Substitutions in a minibinder against YALI0B09317p from Saccharomycetales

Target sequence: MFISERVQLLLDEISALLTEKGHTLAVSEAACGGLISSYLVAIPGASKYFTGGTLVYSLKSRLKLSGWSQTDIDQYTGPSESVALRLARNLKIELGSTYALSETGWAGPTGDAVGTGFVAVVGPSGSKSMTFSTGSNDRAQNMEEFAFRALQFLLDQLK

Starting binder: SEMEYYRSKAKDIIRVKKAVKAAANGSDLDVDEAYPLVDEEDLDEAVAAMSDEEVVKFVKRFMI

All structures and binding effects here were computed, and it would take experiments to confirm them.

Step 1. K17H, K60H, R61N and I64M together ranked far worse than the starting design. Binder K17 had hydrogen-bonded to the backbone of target I73, D74 and Y76, while binder K60, R61 and I64 had held the target loops, including an R61 salt bridge to target D112. The variant could not be docked reliably, so the cause stayed unclear.

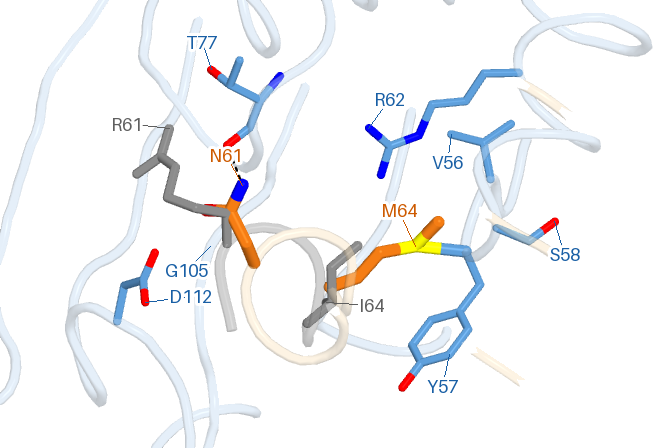
I64M and R61N near target Y57, T77 and D112, with old side chains gray, new ones orange and target residues blue. Throughout, dashed lines are the polar contacts of just the one model drawn; some don't hold up in repeat predictions, and the text doesn't count them.

Step 2. A24L with M63E was predicted to improve binding greatly and became the incumbent. Binder E63 hydrogen-bonded to target T110, where methionine had only packed, plausibly suiting that polar residue. L24 gave up alanine's contact with target Q70 and merely grazed the target, while binder I13 and K17 gained packing on target L59 and L63, respectively.

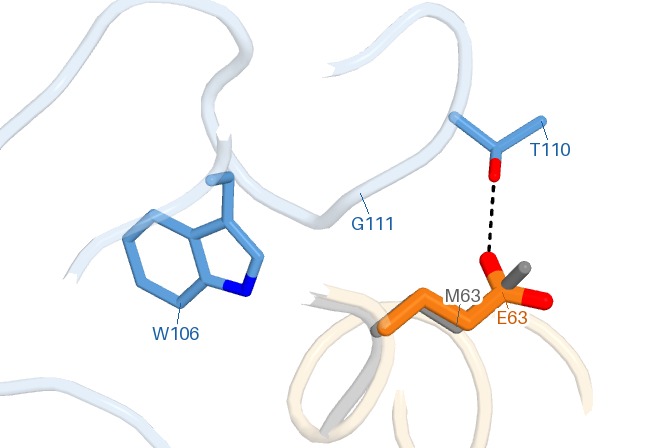
M63E beside target W106, T110 and G111.

Step 3. K21R with R61H ranked far worse. Binder K21 had formed a salt bridge with target D74, and R61 with target D112. Shorter, mostly neutral histidine would struggle to replace arginine's bridge, but no dependable pose emerged to show what happened.

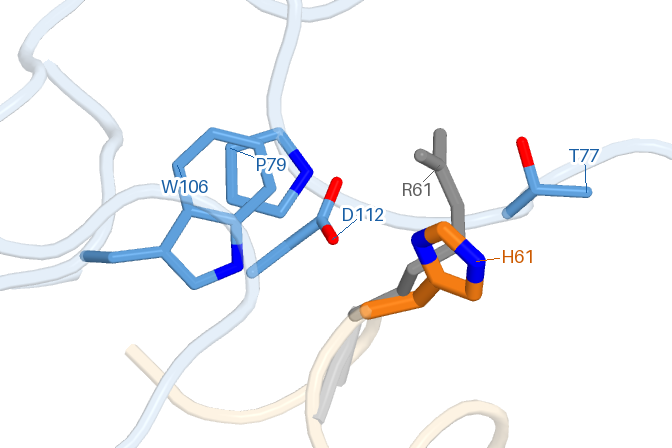
R61H near target T77, W106 and D112.

Step 4. I13A with K57E was computed to be strongly unfavorable. Binder position 13 lost its packing on target L59, and position 57 its salt bridge to target D112. Alanine was probably too short to reach, and glutamate may have been repelled by the aspartate.

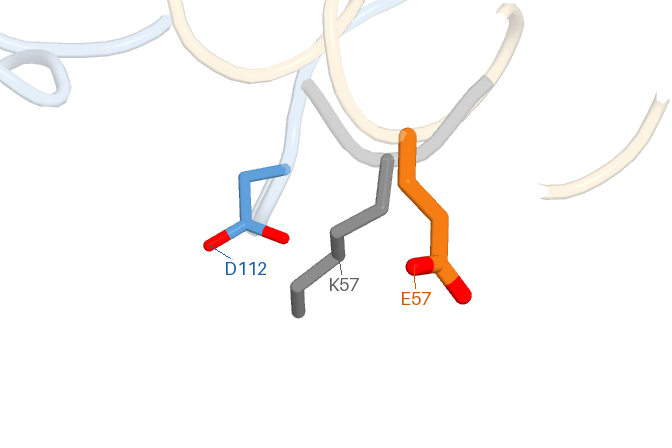
K57E near target D112.

Step 5. K9E, V16T, K17F and V20F were predicted to stabilize the complex, giving a new incumbent. Binder F17 traded lysine's hydrogen bonds for packing on target L59, L63, I73 and Y76. F20 reached target K60, L63, K64 and I73, where valine had met only L63. Covering this largely hydrophobic patch probably outweighed the loss of binder K21's salt bridge. T16 still touched target L59, and position 9 stayed outside the interface.

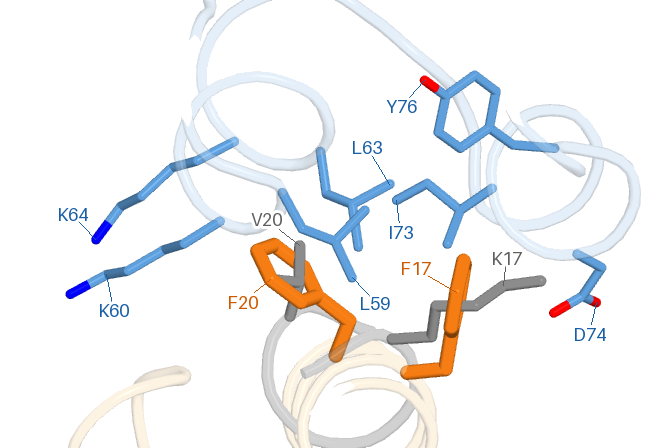
K17F and V20F against target L59, L63, I73 and Y76.

Step 6. K60M with R61F was predicted to destabilize the complex severely, leaving no reliable pose. Binder K60 had hydrogen-bonded through its backbone to target W106 and D112, and R61 had lain against target T77 and W106. A rigid ring may have fitted poorly between those loops.

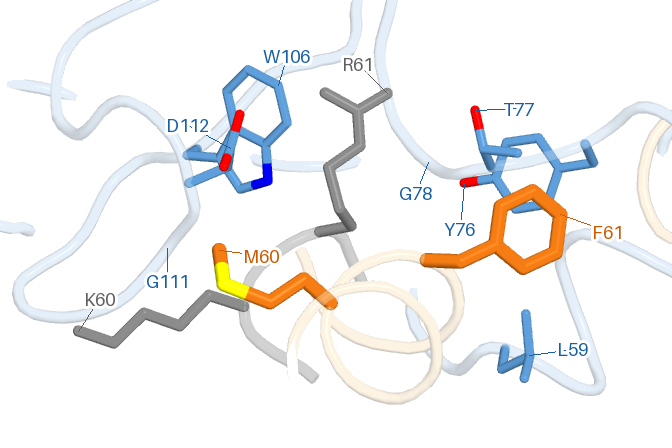
R61F and K60M, overlaid on the earlier pose, near target T77, W106 and D112.

Step 7. F17Y with R61F also ranked far worse, again without a trustworthy pose. Tyrosine added a hydroxyl to the ring that had packed on target L59, L63, I73 and Y76. The recurrence of R61F cast suspicion on it, although it was never tried alone.

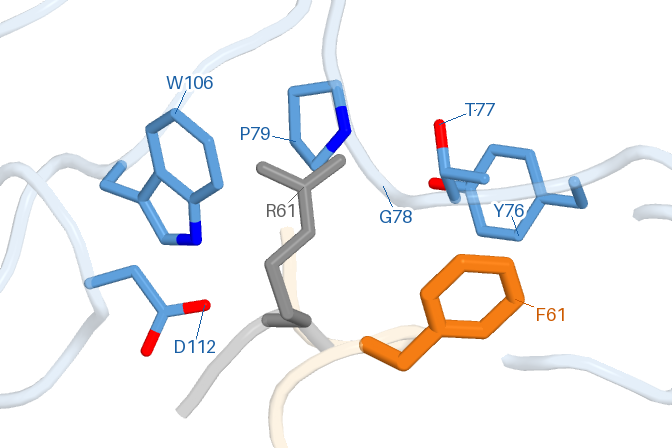
R61F near target T77, P79 and W106.

Step 8. F20Y, L24I, D32G and E63L were computed to be highly unfavorable. Binder Y20 gained a hydrogen bond to the backbone of target L63 but left target K60, while I24 still met target Q70. D32G removed a salt bridge to target K60 and put a flexible glycine in helix 2, and E63L reduced the hydrogen bond with target T110 to packing. Any of these losses could have contributed.

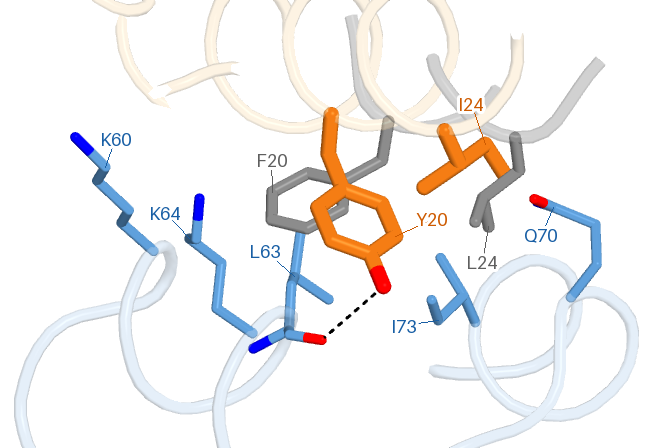
F20Y and L24I beside target K60, L63, K64 and Q70.

Step 9. D32E with R61W was predicted to impair binding heavily. Glutamate kept the charge that had paired with target K60, whereas tryptophan replaced arginine's flexible, charged chain with a bulky ring. That made R61W the likelier cause, though the pose was too uncertain to tell.

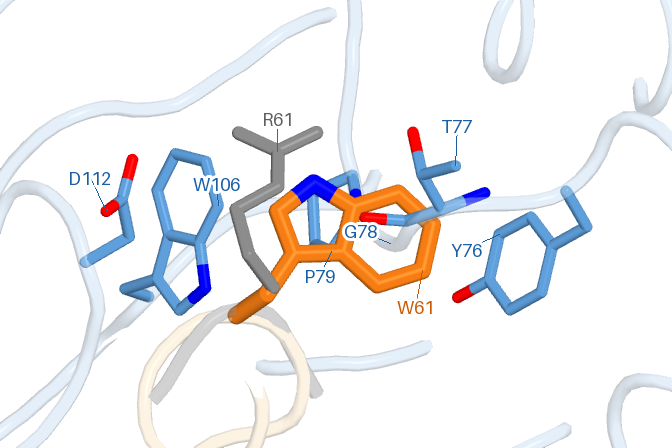
R61W, overlaid on the earlier pose, near target T77, W106 and D112.

Step 10. L24A with R61M ranked better and became the incumbent. Binder A24 still packed on target Q70. M61 lost arginine's hydrogen bonds to target T77 and P79 and its bridge to D112, but kept the T77 packing and the backbone bond to W106. Binder K21 regained its bridge to target D74. The contacts did not fully explain the gain, but they suggested that a slender, flexible chain mattered more than charge at position 61.

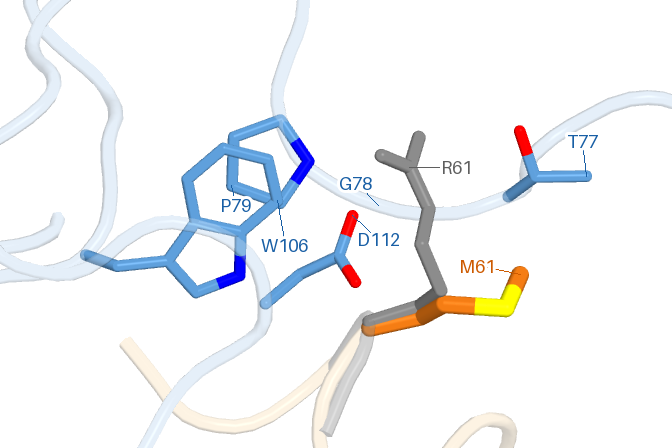
R61M beside target T77, W106 and D112.

Step 11. F17Y with D32S was predicted to destabilize the complex greatly. Binder Y17 exchanged packing on target Y76 for a hydrogen bond to its backbone. Neutral S32 only brushed target K60, where aspartate had bridged both K60 and K64, and binder K57 lost its bridge to target D112. The missing charge pairs offered a plausible explanation.

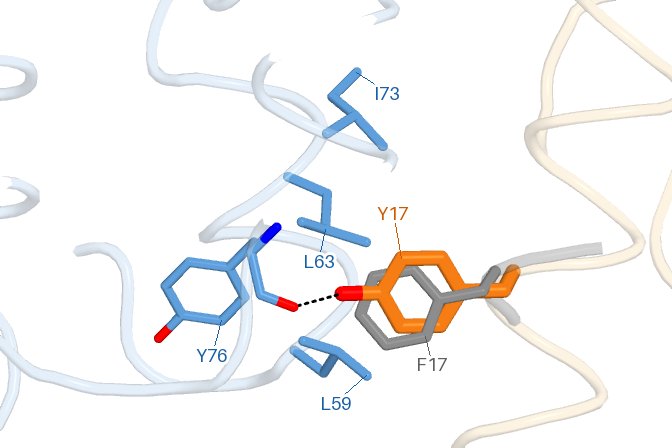
F17Y against target L59, L63, I73 and Y76.

Step 12. F20L, K57Y, F62K and I64N ranked far worse and yielded no credible pose. Binder F62 had rested on target L59, Y76, T77 and G78, and I64 had nestled among target A30, A31, Y57, R62, P79 and G105. Polar replacements probably suited those sites poorly, though the binder also gave up its ring at 20 and its charge at 57.

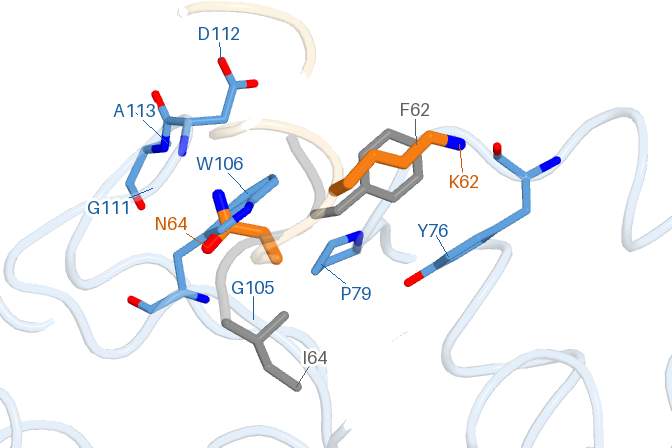
I64N and F62K, overlaid on the earlier pose, near target Y76, P79 and W106.

Step 13. F17L, K21V, M61H and I64M were computed to be very unfavorable. They removed the ring packed against target L59 and L63, the charge paired with target D74, the flexible chain on target T77 and the branched terminal side chain. Without a reliable pose, these effects could not be separated.

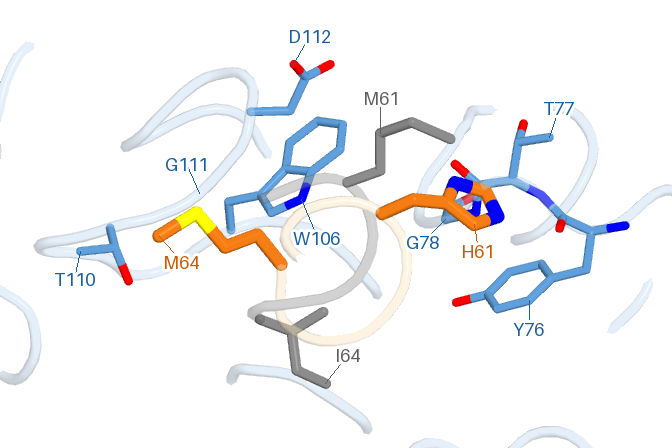
I64M and M61H, overlaid on the earlier pose, near target T77, W106 and D112.

Step 14. K57E with I64L was predicted to impair binding severely, and the pose was again uncertain. K57E reversed the charge facing target D112, as in step 4. Leucine's different branching may also have fitted less well around target A31 and Y57.

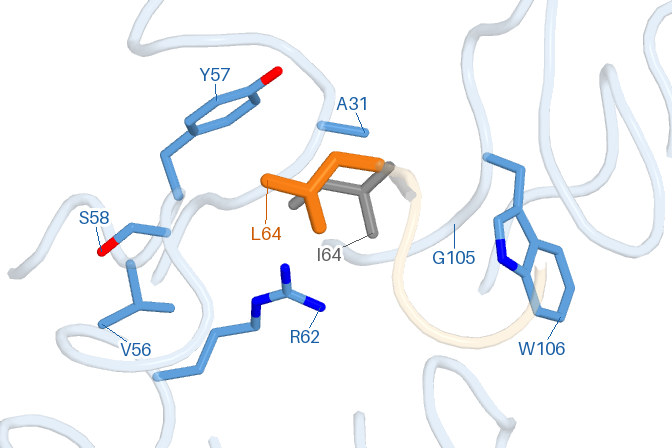
I64L, overlaid on the earlier pose, near target A31, Y57 and R62.

Step 15. F20H with M61R ranked far worse. The smaller, more polar H20 lost contact with target K60. The restored arginine made only the contacts methionine had, without its former salt bridge. Binder K57 lost its own bridge, and binder I64 its backbone bond to target R139. Since arginine had served in earlier incumbents, F20H seemed the likelier cause.

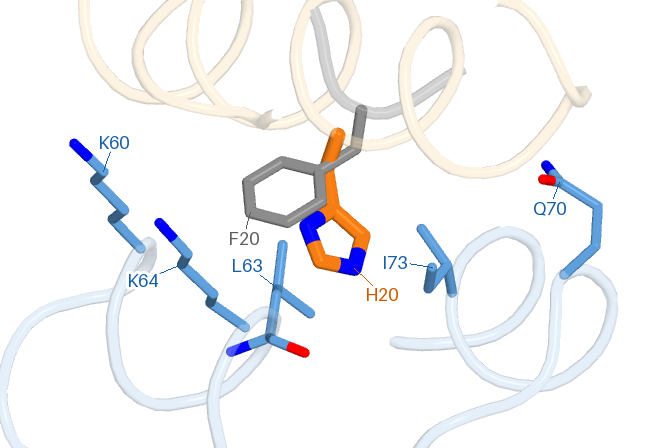
F20H beside target K60, L63, K64 and I73.

Step 16. A24S with E63K was computed to be roughly neutral, and the incumbent stayed. Binder S24 still met target Q70, while K63 packed on target T110 without glutamate's hydrogen bond. This suggested that neither that bond nor a negative charge at 63 was essential.

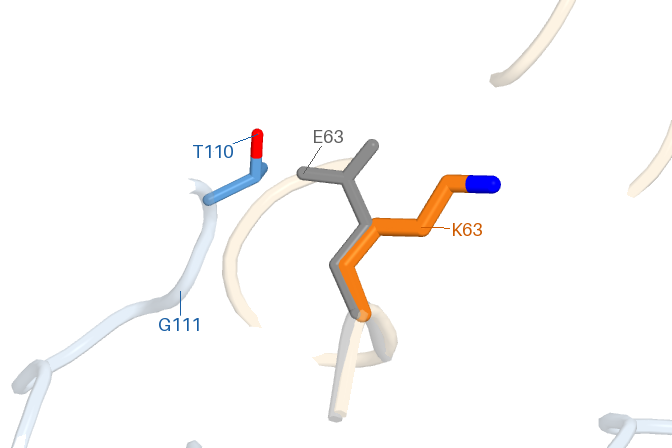
E63K beside target T110 and G111.

Step 17. F20L, D39S, A46E and E63M were predicted to destabilize the complex substantially. Binder L20 kept target L63 and K64 but lost K60 and I73, and binder F17 slipped off target Y76. M63 only packed on target T110, and positions 39 and 46 made no lasting contact. Given step 16, the missing ring seemed the best explanation.

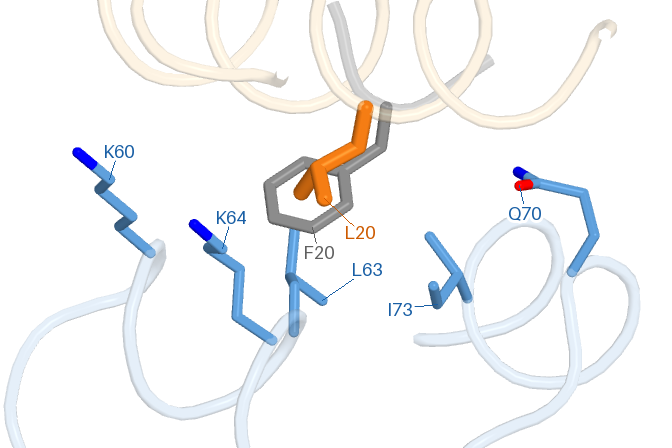
F20L beside target K60, L63, K64 and I73.

Step 18. F20M with K57R ranked far worse. Binder M20 kept target L63 and I73 but no longer reached target K60 or K64. R57, although still positive, made no stable contact with target D112. Either loss could have mattered.

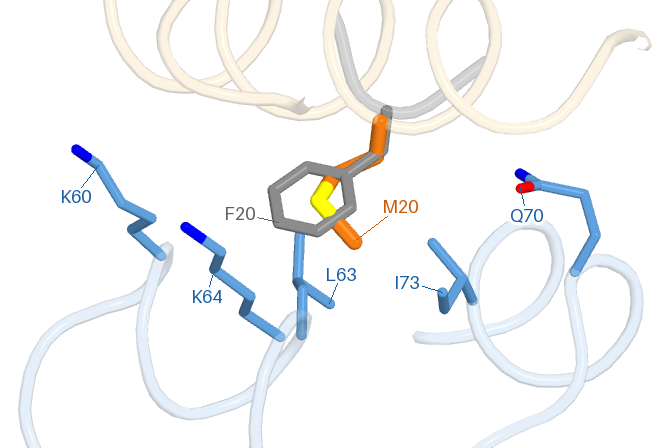
F20M beside target K60, L63, K64 and I73.

The best design was the incumbent from step 10: SEMEYYRSEAKDIIRTFKAFKAAANGSDLDVDEAYPLVDEEDLDEAVAAMSDEEVVKFVKMFEI

It carried K9E, V16T, K17F, V20F, R61M and M63E, with position 24 back at alanine. It ranked far better than the start, with a confidently predicted interface.

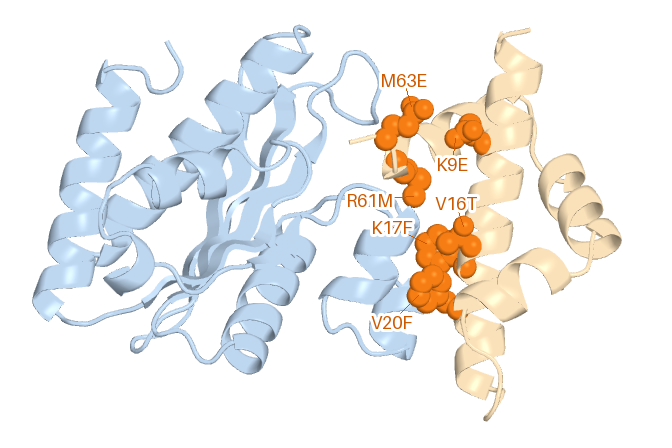
The final complex, with the target pale blue, the binder pale orange and side chains that differ from the start as orange spheres.

Because substitutions always came in groups, the preferences at individual positions are inferences. On helix 1, the predictions favored phenylalanine at binder positions 17 and 20, covering target L59, L63, I73 and Y76 and the neighboring lysines, with I13 also on target L59. Every variant that replaced either ring ranked far worse, even with tyrosine. Around this patch they favored complementary charges: binder D32 facing target K60 and K64, binder K21 facing target D74, and binder K57 facing target D112.

At the C-terminal end, they favored keeping binder K60 with its backbone hydrogen bonds, a flexible unbranched residue such as methionine at 61, and the hydrophobic F62 and I64 against the target loops. Positions 24 and 63 appeared more tolerant. They disfavored rings or asparagine at 61, an acid at 57, loss of the acid at 32, and even conservative replacements for binder I64.